# Designing a minibinder for a Desulfofustis ferredoxin

Target, ferredoxin from Desulfofustis: MSAFRSDGSGRSGTRRRLVVDVGACSRCGGCVELVPEIFRLRDDTGLIEIIDGAVLDEEAIAEAMKYCPEDCIYWEDE

Starting minibinder: SLEMRRIRLLRLMLRMFRDNPHYVDKYPEFRRTFRLDEEAFRRAESDVDFLRRIEAMGFERFEELFARFIELLKEERRRQ

This is the structural model for those sequences.
């Protein structure tokens, strides 16, 4: 299985996956407001999702995480 | 851009308090600093009203207080 990530900035070559814990999410919409190029509220489910093919700008994601009141956005090592 | 970031943070704050007015009463440091109560947030009519207040206090000060408010919400969540 080939790697799906093209981010060359990973620590020690570790690949990371961006995660939204929708069970913990209060649906405040902050991540969508701050970083609409990465996060969207899906109308049919009412859940926050990461936009397919979005460029995962680490600084933008850090801002979304900073203002997330539920801490439901995080990086997960693979 | 800095201007876009300021608008986005302002909109986030207004939406959070509009949807969750009880937060104002739970965080009195934030309420006293912004001189807001639950009813003021429920009746906020436009971004302009709050933008003028933020401009008077300084946007860096606003960011600091808003970030602190978010940290208090996170602390409350962890206790539940």
């Amino acid at each position: 299985m080939s790697a799906f990530r093209s981010d060359g900035s990973g620590r020690s070559g570790t690949r990371r996956r961006l995660v939204v814990d929708v069970g913990a999410c209060s649906r405040c919409g902050g991540c969508v407001e701050l970083v609409p190029e990465i996060f969207r509220l899906r109308d049919d489910t009412g859940l926050i999702e990461i936009i397919d093919g979005a460029v995962l700008d680490e600084e933008a994601i850090a801002e979304a995480m900073k203002y997330c009141p539920e801490d439901c956005i995080y990086w997960e090592d693979e | 851009s800095l201007e876009m970031r300021r608008i986005r943070l302002l909109r986030l704050m207004l939406r959070m308090f509009r949807d969750n007015p009880h937060y104002v009463d739970k965080y009195p440091e934030f309420r006293r600093t912004f001189r807001l109560d639950e009813e003021a947030f429920r009746r906020a009519e436009s971004d302009v009203d709050f933008l003028r207040r933020i401009e008077a206090m300084g946007f860096e000060r606003f960011e600091e207080l808003f970030a602190r408010f978010i940290e208090l919400l996170k602390e409350e969540r962890r206790r539940q």

All structures and outcomes here come from computation, and no affinity was measured.

## The contacts around target Tyr67 and Pro69

The first candidate, M16D/I70V, was expected to be a weaker binder than the starting design, which remained the template, the design on which new mutations were made. Binder Met16 in helix 1 had rested against target Pro69, and binder Ile70 in helix 5 against target Tyr67. The candidate could not be placed reliably on the target. A carboxylate beside proline and a shorter side chain beside tyrosine could each have eroded the nonpolar contact.

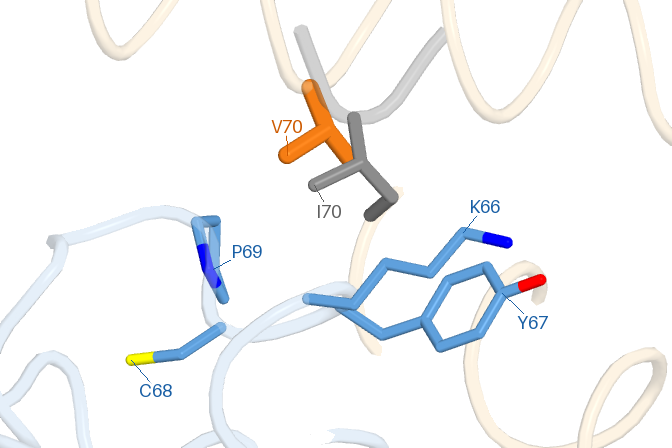
Binder mutation I70V beside target Lys66, Tyr67, Cys68 and Pro69, with the old side chain gray, the new one orange and target residues blue. Only one of the repeated predictions is pictured each time, with dashes for its possible hydrogen bonds; the description keeps to bonds found in a majority of the models.

E63M/F66L, both in helix 5, also gave a weaker predicted binder. Binder Glu63 had only grazed target Tyr67, whereas binder Phe66 lay against it. No dependable complex emerged. Losing an aromatic partner for the tyrosine is a plausible cause, although the two mutations were not separated.

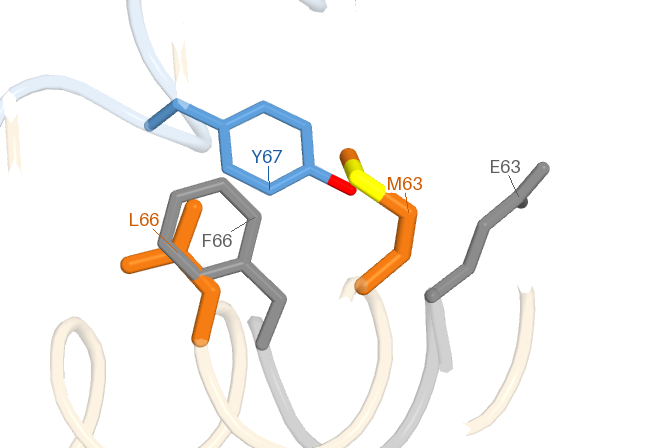
Binder mutations F66L and E63M beside target Tyr67.

With A67M, expected binding was essentially unchanged. Binder Ala67 had just reached target Lys66 and Tyr67, and the longer methionine made fuller contact with both. This part of helix 5 evidently had room for a larger side chain, but filling it brought no clear benefit, and alanine was kept.

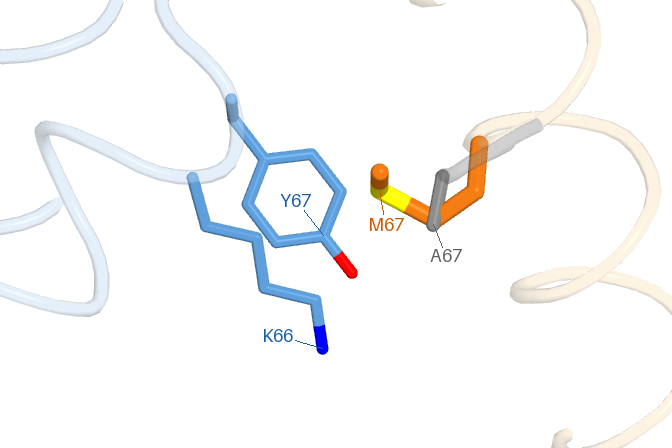
Binder mutation A67M beside target Lys66 and Tyr67.

## Helix 5, from target Met65 to Asp71

K74Y was expected to weaken binding. Binder Lys74 had donated a hydrogen bond to the backbone of target Met65, lain along Pro69 and Asp71, and formed a salt bridge with Asp71. With tyrosine, the binding mode became uncertain. Its rigid, neutral ring probably could not replace a flexible cation that reached both a backbone carbonyl and a carboxylate.

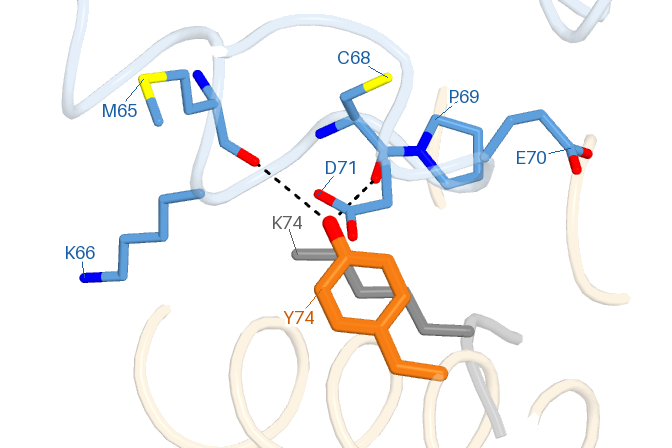
Binder mutation K74Y beside target Met65, Lys66 and Cys68 through Asp71.

The candidate carrying I70L/K74G/R77L/R78G was likewise a weaker binder in prediction. It removed the salt bridges from binder Lys74 and Arg78 to target Asp71 and from binder Arg77 to target Glu70, while reshaping the side chain against target Tyr67. Its placement was unresolved. Lost charge complementarity may explain this, as may the tendency of glycine to loosen a helix.

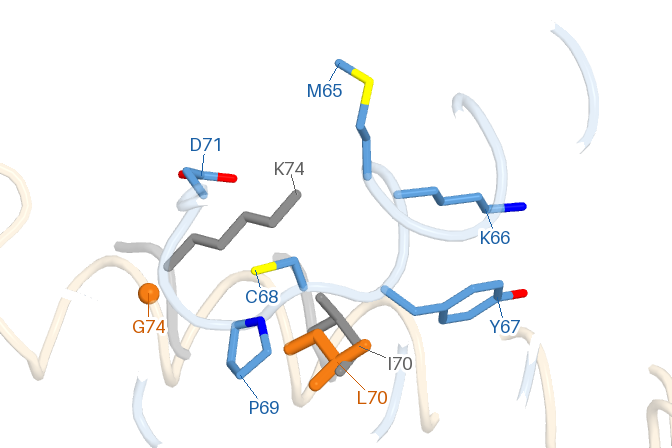
Binder mutations K74G and I70L beside target Met65 through Pro69 and Asp71.

Predicted binding fell with E63I/L73Q. Binder Glu63 had been marginal to target Tyr67, but binder Leu73 had covered target Pro69, and the new pair yielded no trustworthy arrangement. Polar glutamine may be a poor partner for the proline ring. However, this candidate and E63M/F66L both replaced binder Glu63, so that glutamate might matter more than its light contact suggested.

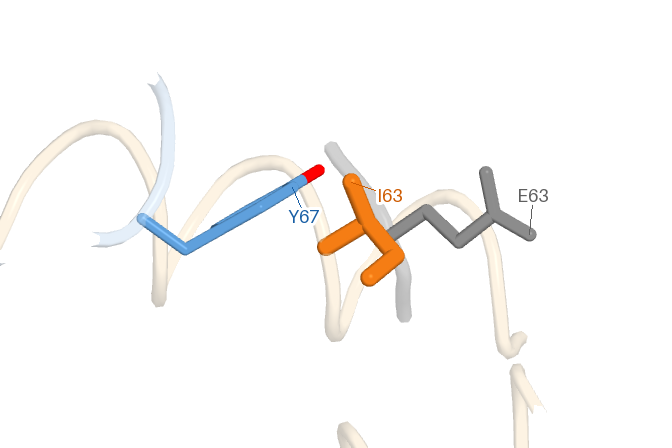
Binder mutation E63I beside target Tyr67.

## Helix 1, from target Cys28 to Leu34

L12E produced a candidate expected to bind more weakly. Binder Leu12 had sat against target Gly30 and Leu34, where the absence of a side chain on glycine allows close approach. The glutamate variant had no well-defined docking position. Burying a charge on this nonpolar patch, near the like charge of target Glu33, was probably costly.

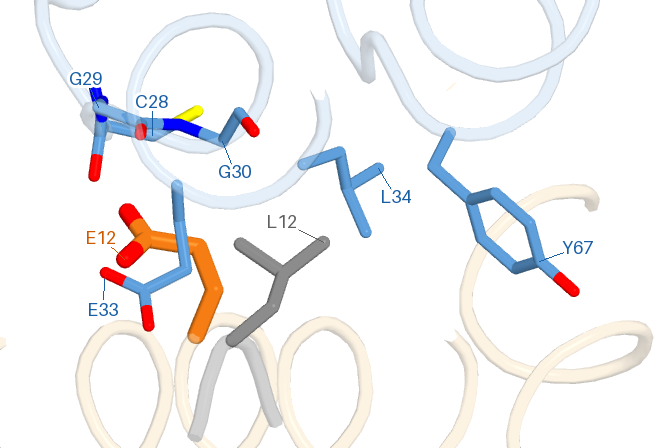
Binder mutation L12E, overlaid on the template's pose, beside target Cys28, Gly29, Gly30, Glu33, Leu34 and Tyr67.

R15L left predicted binding about where it had been. Binder Arg15 had made a hydrogen bond to the backbone of target Cys28 and a salt bridge with target Glu33, whereas leucine only brushed Cys28. Elsewhere, binder Arg77 gained a hydrogen bond to the backbone of target Glu70, and binder Arg5 lost its close packing with target Glu63. The arginine's polar bonds thus appeared dispensable, perhaps because water competes for them, but the template retained Arg15.

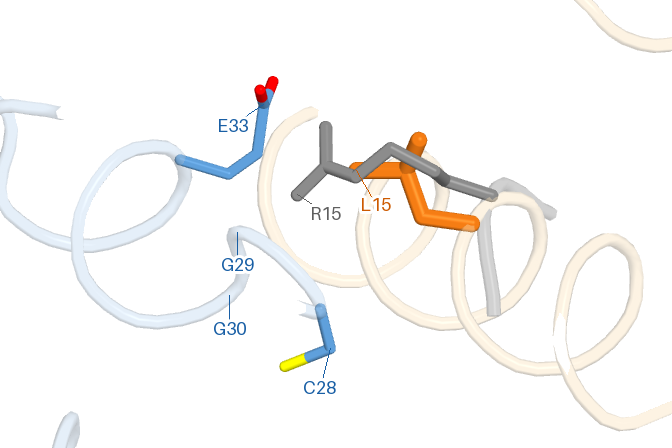
Binder mutation R15L beside target Cys28, Gly29, Gly30 and Glu33.

## The side chains facing target Tyr67

A weaker binder was expected from F66R. Binder Phe66 had supplied an aromatic surface to target Tyr67, and with arginine the complex could not be modelled with confidence. Arginine can stack on tyrosine, but here it introduced a charge near target Lys66 and gave up hydrophobic surface. Together with the candidate containing F66L, this suggested a preference for phenylalanine.

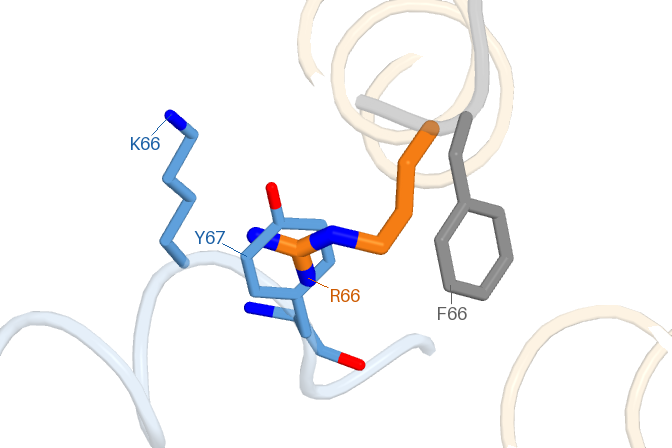
Binder mutation F66R, overlaid on the template's pose, beside target Lys66 and Tyr67.

I70K, one turn farther along helix 5, also lowered expected binding. The contact between binder Ile70 and target Tyr67 gave way to an uncertain complex. Although the target is acidic overall, this spot seemed to need a compact hydrophobic side chain, and lysine's charge may have been hard to accommodate.

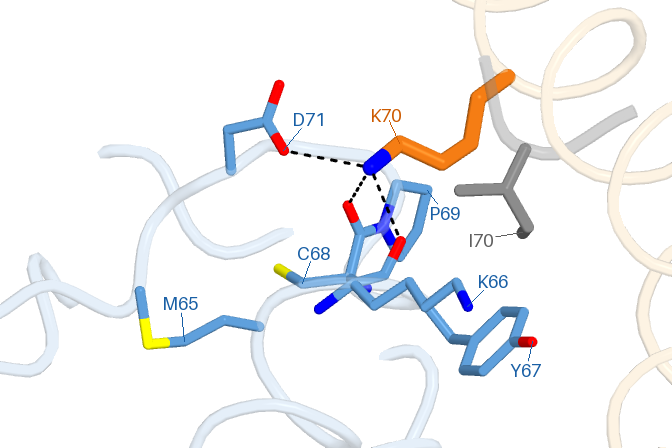
Binder mutation I70K beside target Met65 through Pro69 and Asp71.

## Both contact helices and their supports

The combination L12Y/F30L/M57L/K74R was predicted to be a weaker binder. It altered binder Leu12, against target Gly30 and Leu34, and binder Lys74, against target Met65, Pro69 and Asp71. Binder Phe30 in helix 3 and Met57 in helix 4 had no persistent contact with the target, though they could have supported the fold. With no reliable structure of the complex, the loss could not be assigned to any one mutation.

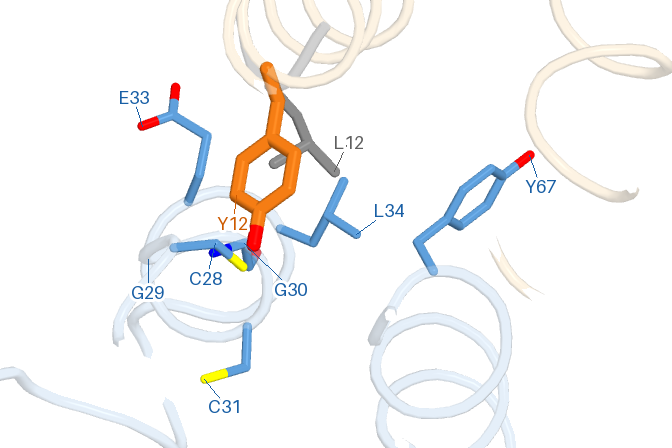
Binder mutation L12Y, overlaid on the template's pose, beside target Cys28 through Cys31, Glu33, Leu34 and Tyr67.

For I70Y/K74I, the expectation was again weaker binding. A bulky ring replaced binder Ile70 against target Tyr67, while isoleucine removed the amine that had bonded to the target's Met65 backbone and Asp71. The candidate found no convincing fit. Crowding at the first position and unsatisfied target oxygens at the second were both possible reasons.

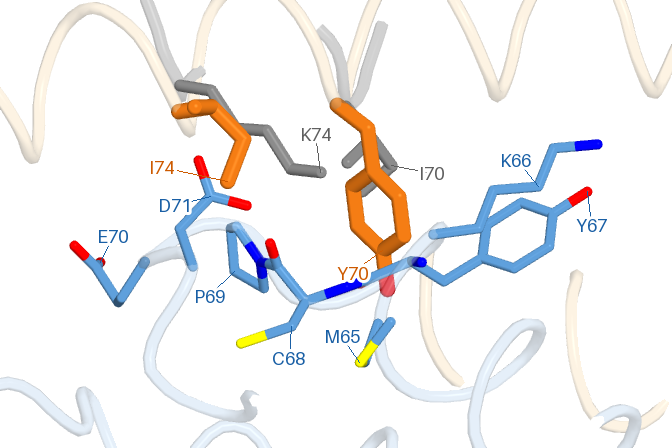
Binder mutations I70Y and K74I, overlaid on the template's pose, beside target Met65 through Asp71.

R11H/L12I/R15L/I70M made for a weaker predicted binder, and its orientation on the target was unclear. Binder Arg11 had only skimmed target Glu33, but replacing it along with Arg15 removed both nearby positive charges. Binder Leu12 and Ile70 stayed hydrophobic yet changed shape against target Leu34 and Tyr67, respectively. Since R15L alone had been neutral, the other mutations or their combination were likelier causes.

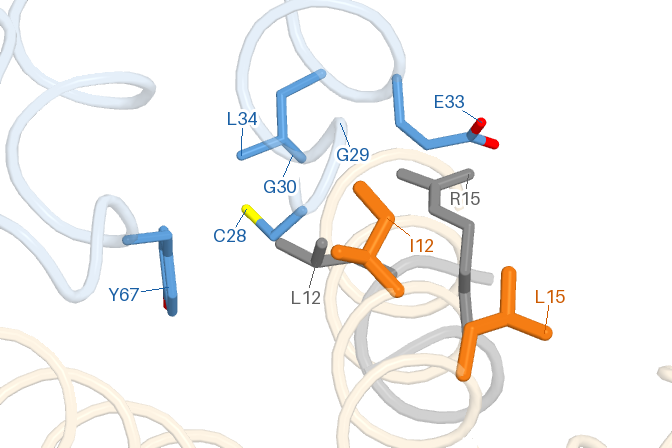
Binder mutations L12I and R15L, overlaid on the template's pose, beside target Cys28, Gly29, Gly30, Glu33, Leu34 and Tyr67.

## The loop at target Glu70 and Asp71

The K74F candidate was expected to be a weaker binder than the template, still the starting design. Phenylalanine could offer nonpolar surface to target Pro69, but neither the hydrogen bond to Met65 nor the salt bridge to Asp71 that binder Lys74 had made. As with tyrosine, no secure binding mode resulted, suggesting that ring contacts could not compensate for those polar interactions.

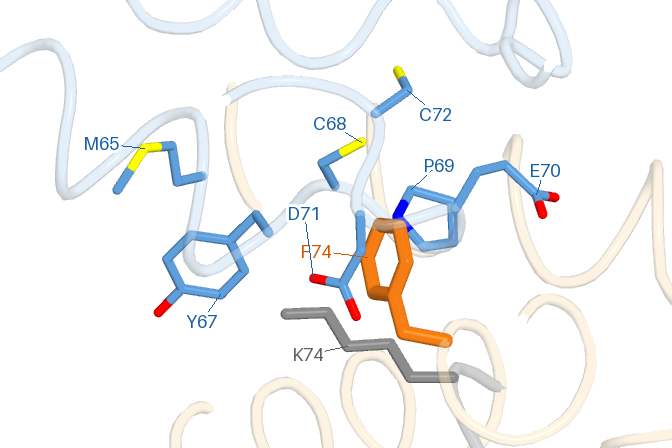
Binder mutation K74F, overlaid on the template's pose, beside target Met65 and Tyr67 through Cys72.

K74R/R77K was expected to be a stronger binder and became the template. Where binder Lys74 had hydrogen-bonded to the backbone of target Met65, arginine also reached the backbones of Lys66 and Cys68. It still touched target Asp71, though the salt bridge and the Pro69 contact lapsed. Binder Lys77 preserved the packing and salt bridge with target Glu70.

Arginine's broad guanidinium group plausibly suited the cluster of carbonyls at the end of the target helix. Neither mutation was tested alone, however, and K74R had also been part of the weaker predicted L12Y/F30L/M57L/K74R candidate.

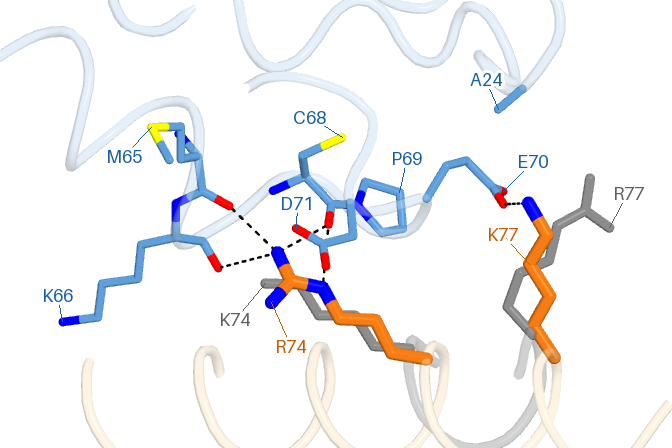
Binder mutations K74R and R77K beside target Ala24, Met65, Lys66 and Cys68 through Asp71.

## Helices 3 and 4 and the face they support

Adding D47E gave a stronger expected binder, and the mutation was carried forward. Binder residue 47, in helix 4, made no lasting contact with the target as either aspartate or glutamate. Glutamate generally favors helices more than aspartate does, so the fold may have benefited, but the contacts did not explain the gain.

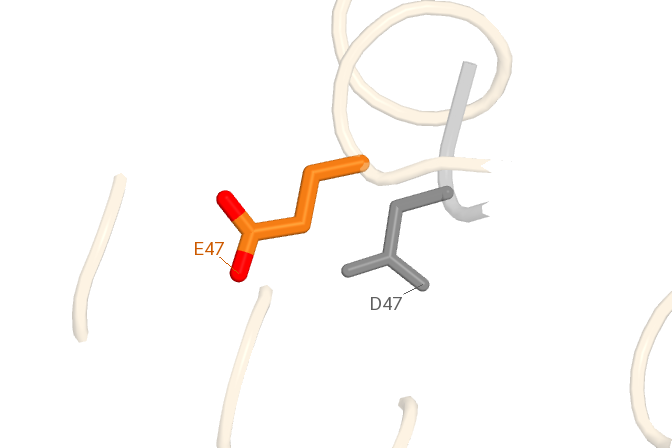
Binder mutation D47E, with no target residue close enough to be drawn.

F34H raised predicted binding further and joined the template. Neither phenylalanine nor histidine at this helix 3 position engaged the target steadily. Elsewhere, binder Arg74 formed a salt bridge with target Asp71, binder Met16 met target Cys28, and binder Arg5 settled against target Glu63, while binder Arg8 lost contact with target Glu33. The smaller, more polar ring may have shifted how the contact helices were held.

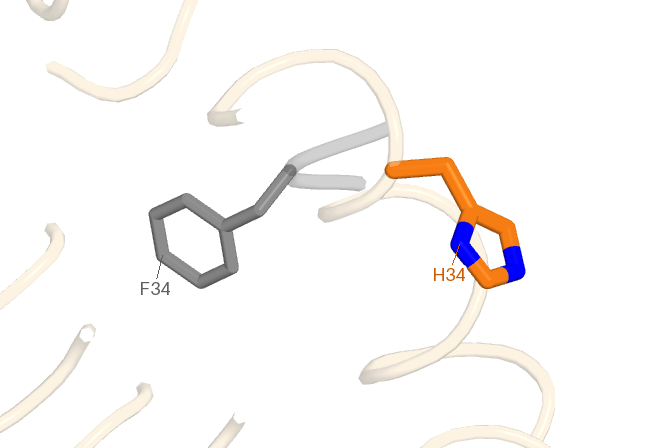
Binder mutation F34H, with no target residue close enough to be drawn.

With L12Y/F30L/D37L/F50W, the candidate was expected to be a stronger binder, and all four mutations were kept. Binder Tyr12 retained leucine's contacts with target Gly30 and Leu34, extended to Cys28 and Tyr67, and hydrogen-bonded to the Tyr67 backbone. Binder Leu30 and Leu37 in helix 3 and Trp50 in helix 4 had no sustained target contact. Binder Leu73 regained contact with target Pro69, while the recent Arg5 and Met16 contacts with target Glu63 and Cys28 faded.

Tyrosine seemed well suited to covering the nonpolar patch while anchoring its hydroxyl beyond it. Yet L12Y and F30L had both appeared in an earlier candidate predicted to bind more weakly, so any benefit probably depended on the surrounding sequence.

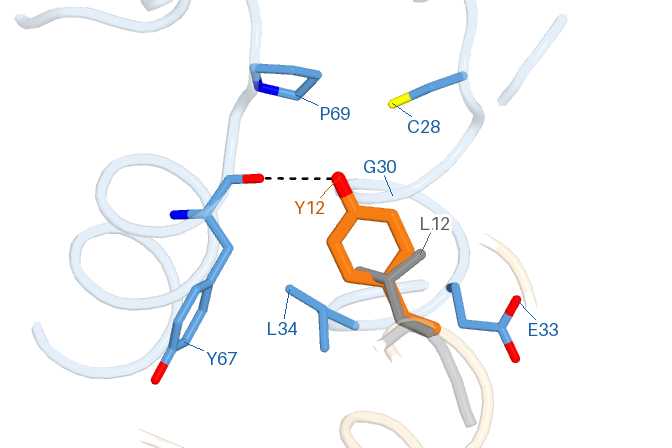
Binder mutation L12Y beside target Cys28, Gly30, Glu33, Leu34, Tyr67 and Pro69.

## The resulting design

This last candidate was the best overall, with a confidently modelled interface and far stronger expected binding than the starting design. It carried L12Y/F30L/F34H/D37L/D47E/F50W/K74R/R77K.

Final sequence: SLEMRRIRLLRYMLRMFRDNPHYVDKYPELRRTHRLLEEAFRRAESEVDWLRRIEAMGFERFEELFARFIELLREEKRRQ

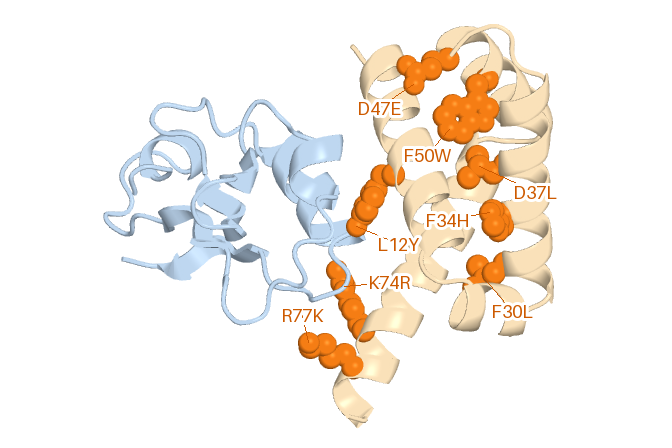
The final complex, with the target pale blue, the binder pale orange and side chains that differ from the start as orange spheres.

## What the target wants from a binder

The predictions favored a hydrophobic center over target Gly30, Leu34, Tyr67 and Pro69, supplied by binder Leu9, Tyr12 and Met16 in helix 1 and Phe66, Ile70 and Leu73 in helix 5. Single mutations that put a charge at binder position 12, 66 or 70 all weakened predicted binding. Tyrosine at 12 added reach and a backbone hydrogen bond, although it was only tested alongside other mutations.

At binder position 74, the predictions favored a long, positive hydrogen-bond donor and disfavored aromatic rings. In the final model, Arg74 bonded to the backbones of target Met65, Lys66 and Cys68 and paired with Asp71. Other basic residues met the acidic rim: binder Arg5 with target Glu63, Arg8 with Glu37, Arg15 with Glu33 and Lys77 with Glu70. Of these, Arg15 could be replaced without a clear penalty, while extra bulk at binder position 67 offered no clear gain.

Finally, D47E and F34H each improved predicted binding without steady target contact, so the helices behind the interface also deserve attention. The predictions favored preserving the nonpolar center and its positive border while refining the scaffold that holds them.